# Fitting a helical minibinder to a phosphopantetheine-binding protein

A surface that mixes leucine, valine and methionine with hydroxyl and charged groups poses a chemical problem. A binder gains by shielding the nonpolar side chains from water, but pays for any polar group it buries without a partner. Here that surface belongs to a phosphopantetheine-binding protein from Burkholderia, and the binder is an 81-residue helical protein.

Target sequence: MQTTRALVKRLFSEALGVEHVAADADFFVLGGGSLAAAVLVTKVEQACGIEVSLLDFMNHSTVDGFAAVVEQRLSNVA

Starting binder: MLSRRERRREIDERKERLGRRLDALLEIVREAERRGISPAAAFRERGFTDEEIRELLERFDQELPELFAAYKELEREERDD

Co-folded model of the target and the binder:
Amino acid sequence: MQTTRALVKRLFSEALGVEHVAADADFFVLGGGSLAAAVLVTKVEQACGIEVSLLDFMNHSTVDGFAAVVEQRLSNVA
Amino acid sequence: MLSRRERRREIDERKERLGRRLDALLEIVREAERRGISPAAAFRERGFTDEEIRELLERFDQELPELFAAYKELEREERDD
């Protein structure tokens, strides 16, 4: 969770163009768009070696929410 | 005169349909990341004009906030019950 959360938080900050993102802040409420979301998802996929969808991200679009999804998928790969 | 459960189901179906439409966007971006090129370059290789790319993204960017707002309203109503 710690490493995944840090990765997701960094990617939120990069996609939104802000220096700080609260763990419970919603990507789309902060002004994130569809292309930025797609880029974020693919960067997570590449960094973690998993497959996630935009629907997965839409369902859990906070830093903590998406980090939990990623951790669950990492457990399933093992 | 849809119930709250029926409205949630309808919104879930809209999300599923939107997700399937976004699959093509995601695949193009996945290709760009694998190749180390920009998403715009990957779109152009597939024959998209700059205007077509802009219009596609604008359409998704309108639909996503509307969907999110619908879920947020349902959550608010559930809490107020």

All structures are computer models, and all effects on binding are predicted from them rather than measured. Each mutant is made from and compared with the template, the best design so far. Residues belong to the binder unless assigned to the target.

## Leu57 to Phe

Leu57, in helix 3, packs against target Leu35. With Phe here, predicted affinity is essentially unchanged, and the template stays. The ring keeps that contact and also reaches target Ser34, but small losses elsewhere may offset the gain.

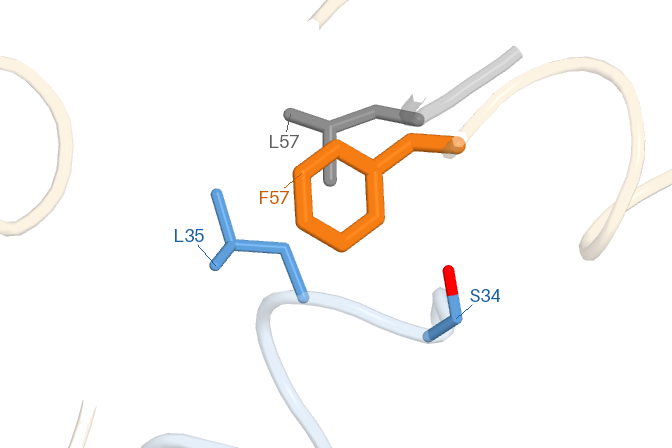
Leu57 to Phe beside target Ser34 and Leu35, with the old side chain gray, the new one orange and target residues blue. These views use one predicted model apiece and draw its polar contacts as dashes; only those that persist from model to model count as bonds in the text.

## Phe60 to Leu, Asp61 to Tyr, Phe68 to Tyr

In helix 3, Phe60 grazes target Ser34, Asp61 hydrogen-bonds to that serine's side chain and backbone, and Phe68 lies against target Asp26. This mutant is expected to be a much weaker binder. It has no reliable modelled pose. Losing the carboxylate is a plausible cause, though the substitutions cannot be separated.

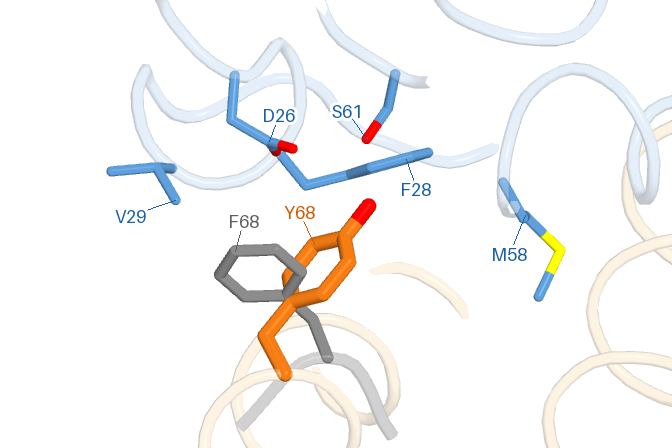
Phe68 to Tyr, overlaid on the template's pose, near target Asp26, Phe28 and Val29.

## Phe60 to His

Phe60 only brushes target Ser34. Histidine leaves predicted affinity about the same, so the template is kept. The new ring makes equally light contact, suggesting that this position tolerates a more polar aromatic group.

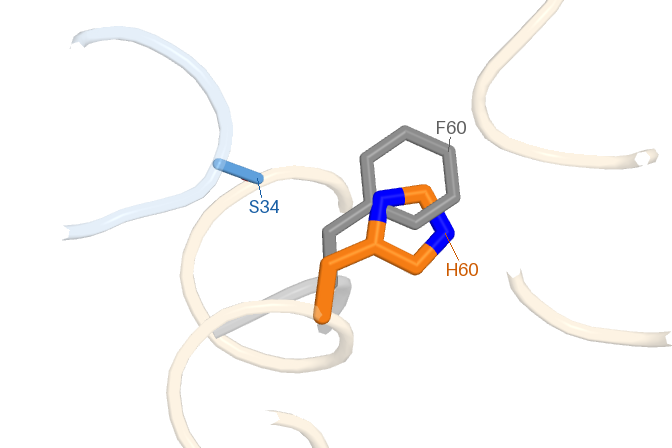
Phe60 to His beside target Ser34.

## Val29 to Asn, Arg30 to Phe

In helix 1, Val29 packs against target Ala38, Val39 and Thr42. Arg30 touches target Thr42, forms salt bridges with target Glu45 and Glu51, and hydrogen-bonds to the backbone of target Val52. Predicted affinity decreases, and the mutant's placement is uncertain. Both substitutions look mismatched: an amide faces a largely nonpolar patch, and an uncharged ring faces carboxylates.

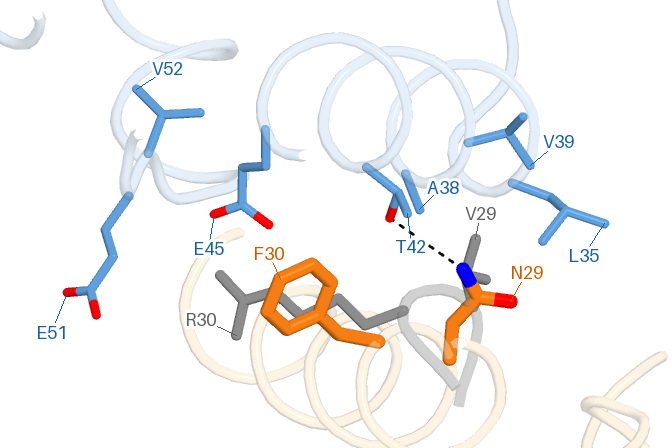
Val29 to Asn and Arg30 to Phe near target Ala38, Val39, Thr42, Glu45 and Glu51.

## Leu64 to Gly

Leu64, in helix 3, rests on target Ser34 and Met58. Glycine is expected to hurt binding. No dependable pose emerges, perhaps because removing the side chain leaves a gap and loosens the helix.

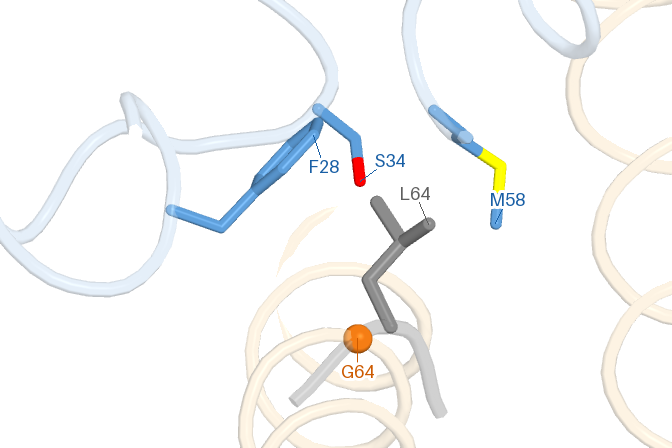
Leu64 to Gly near target Phe28, Ser34 and Met58.

## Asp61 to Thr

Asp61 hydrogen-bonds to both the side chain and backbone of target Ser34. Predicted affinity decreases sharply with this one substitution, and the model cannot place the binder with confidence. Threonine is polar, but its neutral hydroxyl probably cannot reproduce the reach and accepting geometry of a carboxylate.

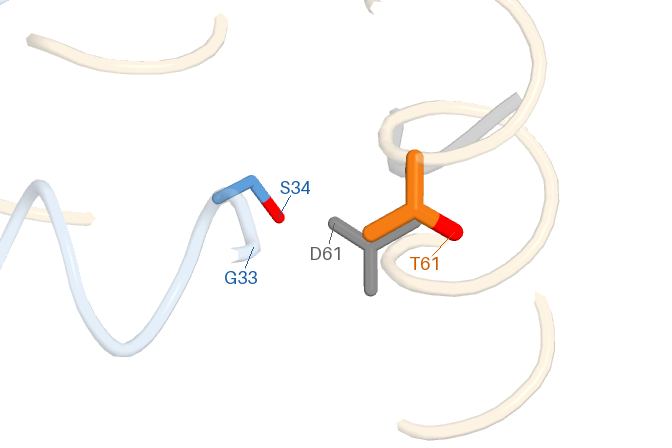
Asp61 to Thr, overlaid on the template's pose, beside target Gly33 and Ser34.

## Arg30 to Leu, Glu33 to His, Leu57 to Trp

Arg30 pairs with the target's glutamates, Glu33 in helix 1 packs against target Thr42 and Lys43, and Leu57 covers target Leu35. A weaker binder is expected. Its pose is unresolved, and either the lost charges or the bulky indole could be responsible.

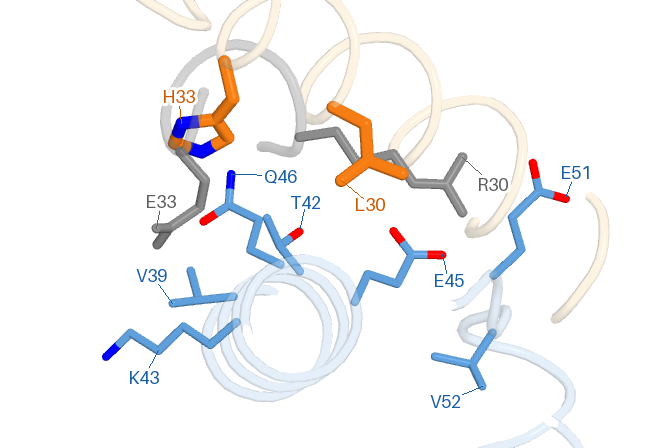
Arg30 to Leu and Glu33 to His near target Thr42, Lys43, Glu45 and Glu51.

## Glu16 to His

Glu16, in helix 1, has no steady contact with the target. The substitution is expected neither to help nor to hurt appreciably, and is not retained. Histidine also finds no lasting partner, consistent with a position outside the main interface.

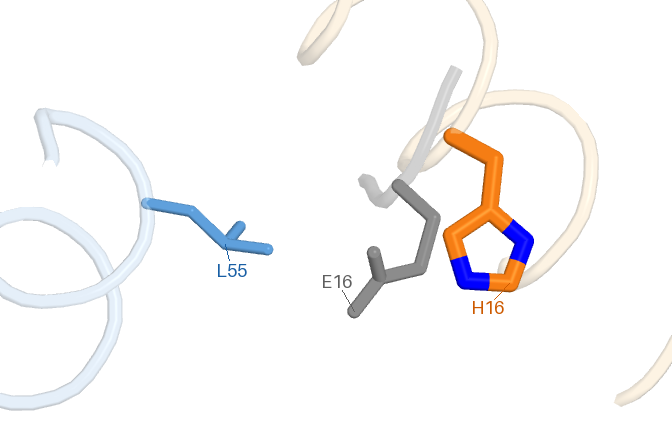
Glu16 to His near target Leu55.

## Leu22 to Met, Val29 to Phe

Leu22, in helix 1, packs against target Leu54, while Val29 meets target Ala38, Val39 and Thr42. Predicted affinity increases, and this mutant becomes the template.

Met22 reaches target Ser34 as well as Leu54, and Phe29 shifts onto target Leu35 and Ala38. Asp23 now touches target Ser53 and hydrogen-bonds to the backbone of target Leu54, although some other helix 1 contacts disappear. The flexible methionine and broad ring may together seat the helix better; neither can take sole credit.

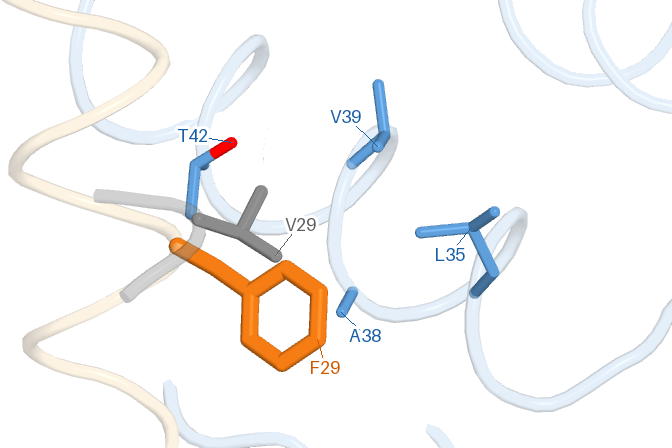
Val29 to Phe near target Leu35, Ala38, Val39 and Thr42.

## Met22 to Ile, Phe68 to Gln

Met22 spans target Ser34 and Leu54, and Phe68 lies against target Asp26 and Phe28. The pair of substitutions is expected to hurt greatly. No trustworthy pose remains. Branched isoleucine may lack methionine's reach, while glutamine gives up aromatic packing.

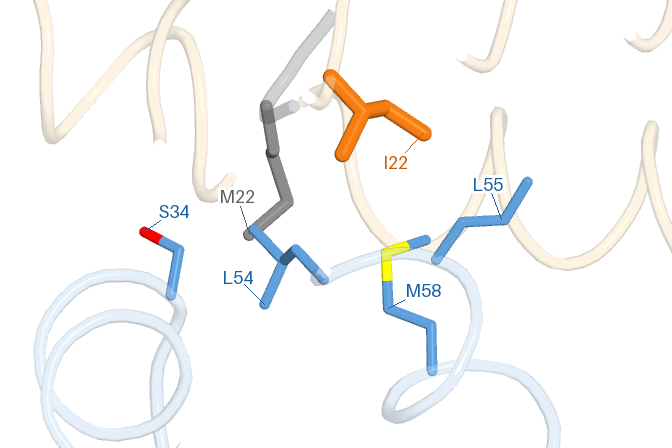
Met22 to Ile near target Ser34, Leu54, Leu55 and Met58.

## Ala40 to Ile

Ala40, in helix 2, makes no persistent target contact. Isoleucine is expected to help, and is carried into the template. It makes no persistent contact either, so the interface does not explain the gain. Better packing within the binder is one possibility.

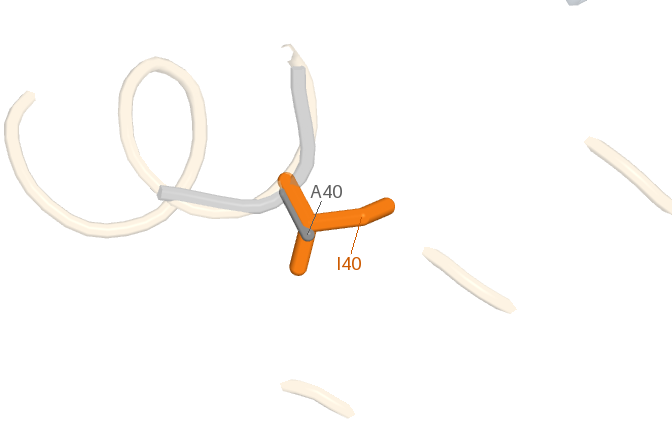
Ala40 to Ile, with no target residue close enough to be drawn.

## Glu16 to Arg, Gly19 to Ala, Arg20 to Glu

In helix 1, Glu16 now skims target Leu55, Gly19 lies just within reach of target Leu55 and Met58, and Arg20 has no steady partner. Predicted affinity decreases steeply.

Ala19 packs against target Leu55, while Arg16 and Glu20 make no lasting contact. Leu18 loses target Met58, and Asp23 loses a hydrogen bond to the backbone of target Leu55. The added methyl may push the helix away, though the charge reversals could also matter.

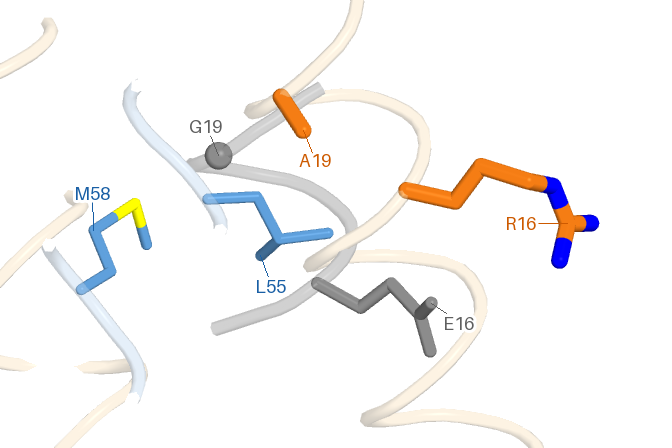
Gly19 to Ala and Glu16 to Arg near target Leu55 and Met58.

## Arg30 to Val, Phe60 to Tyr, Asp61 to Glu

Arg30 engages target Glu45 and the backbone of target Val52, while Phe60 and Asp61 meet target Ser34. The result is expected to be a far weaker binder, with no well-defined pose. Valine cannot make arginine's polar bonds, and glutamate may carry its charge too far to fit against the serine.

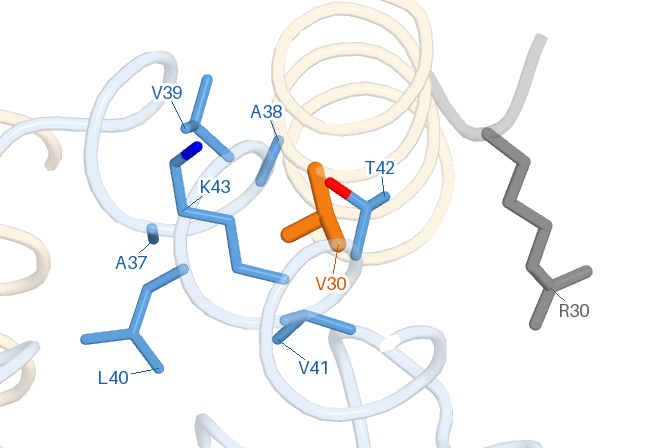
Arg30 to Val, overlaid on the template's pose, near target Ala38, Val41 and Thr42.

## Phe29 to Val, Lys72 to Glu

Phe29 covers target Leu35 and Ala38, and Lys72, in helix 3, is only marginally in contact with target Val29. A large decrease in affinity is predicted.

The binder's Val29 returns to target Ala38, Val39 and Thr42, and Asp23 loses its packing on target Ser53 and Leu54 and its hydrogen bond to the latter. Glu72 stays peripheral. This suggests that the ring helps position helix 1, although the charge reversal may contribute.

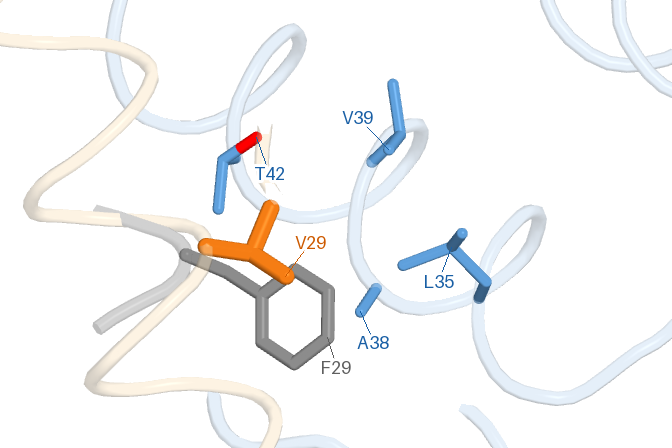
Phe29 to Val near target Leu35, Ala38, Val39 and Thr42.

## Leu64 to Phe

Leu64 sits against target Phe28 and Ser34. Enlarging it is expected to hurt substantially. Phe64 touches target Phe28 and Met58 but leaves target Ser34. Despite some new contacts nearby, Leu26, Pro39 and Phe60 lose packing on the target. Given the glycine result, this space seems to need a medium-sized side chain.

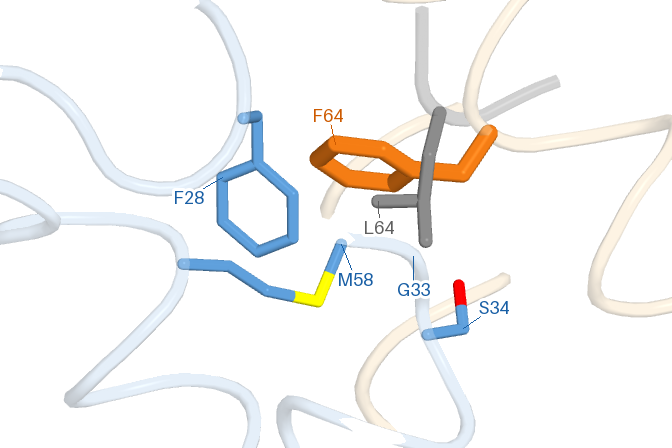
Leu64 to Phe near target Phe28, Ser34 and Met58.

## Asp23 to Glu, Glu33 to Asn, Leu64 to Gln

Asp23 hydrogen-bonds to the backbone of target Leu54 and Leu55, Glu33 forms a salt bridge with target Lys43, and Leu64 packs against target Phe28 and Ser34. Predicted affinity decreases markedly, and the binder's position becomes uncertain. A longer acid, a lost charge and an amide in place of leucine could each do harm.

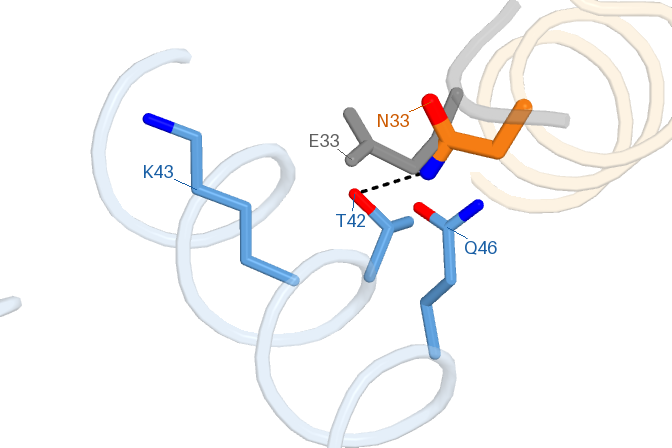
Glu33 to Asn near target Thr42, Lys43 and Gln46.

## Lys15 to Arg, Thr49 to Ser, Arg59 to Glu

Lys15, in helix 1, packs against target Met58 and hydrogen-bonds to target Asn59. Thr49, in a loop, and Arg59, in helix 3, have no steady target contacts. This mutant is expected to be a much weaker binder. Arg15 keeps the hydrogen bond but loses the packing, and the other new residues remain unengaged. These modest changes do not readily explain so large an effect.

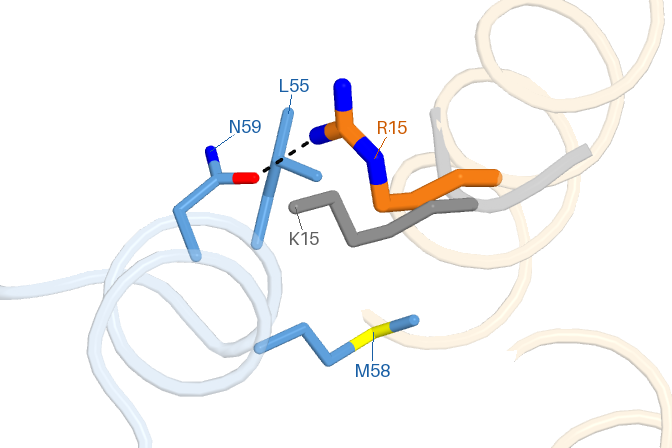
Lys15 to Arg near target Leu55, Met58 and Asn59.

## Arg30 to Met, Pro39 to Phe, Asp61 to Trp

Arg30 pairs with target Glu45, Pro39 in helix 2 touches target Leu35, and Asp61 bonds to target Ser34. The substitutions are expected to hurt severely. No convincing pose is found, probably because polar anchors are removed while large rings crowd the interface.

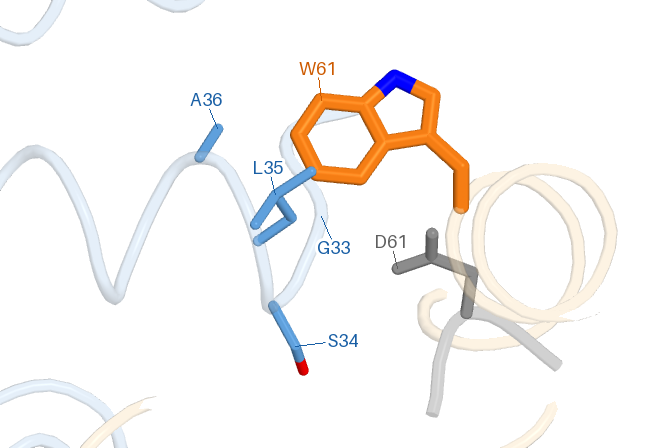
Asp61 to Trp near target Gly33, Ser34, Leu35 and Ala36.

## Glu16 to Arg, Ala24 to Gly, Pro65 to Ala

Glu16 lightly touches target Leu55, while Ala24 in helix 1 and Pro65 in helix 3 have no steady target partners. The mutant is expected to be a stronger binder and becomes the template.

The new residues are just as peripheral, though Leu57 regains contact with target Leu35. Removing proline may regularize helix 3, but its effect is not isolated. Arg16 is evidently tolerable here, which shifts suspicion for the earlier loss toward Ala19 or Glu20.

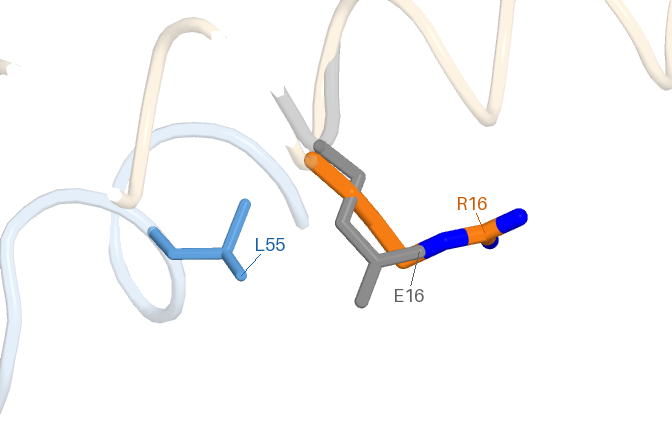
Glu16 to Arg near target Leu55.

## The resulting design

The best design carries Glu16 to Arg, Leu22 to Met, Ala24 to Gly, Val29 to Phe, Ala40 to Ile and Pro65 to Ala. It is expected to be a much stronger binder than the starting protein, and its interface is modelled with confidence.

Final binder: MLSRRERRREIDERKRRLGRRMDGLLEIFREAERRGISPIAAFRERGFTDEEIRELLERFDQELAELFAAYKELEREERDD

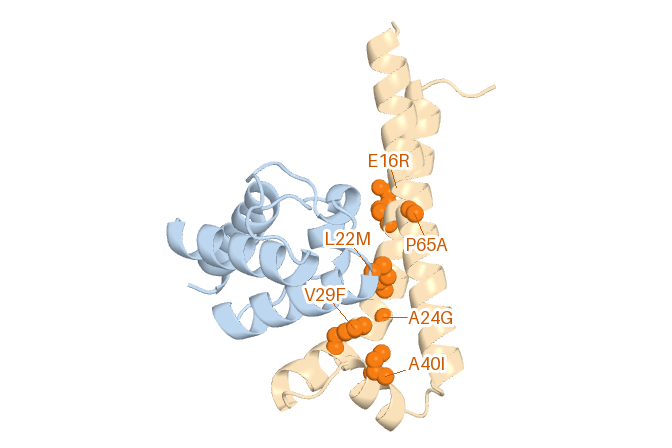
The final complex, with the target pale blue, the binder pale orange and side chains that differ from the start as orange spheres.

## What this target asks of a binder

The predictions favor nonpolar packing held in register by precise polar contacts. The clearest requirements are in helix 3: Asp61 to hydrogen-bond with target Ser34, and medium-sized Leu64 against target Phe28, Ser34 and Met58. In helix 1, they favor flexible Met22 on target Leu54 together with aromatic Phe29 on target Leu35 and Ala38.

Around this core, the models retain Asp23 for the backbone of target Leu54 and Leu55, Arg30 for target Glu45, Glu33 for target Lys43, Lys15 for target Met58 and Asn59, and Phe68 for target Phe28. Evidence for these comes only from combined substitutions. Positions 16, 57 and 60 accept some variation, and residues outside the interface, such as Ile40, can improve predicted affinity.

The predictions argue against replacing Asp61, making position 64 much smaller or larger, and exchanging Arg30 for a nonpolar residue. More tentatively, they discourage adding bulk at Gly19, where helix 1 passes close to the target.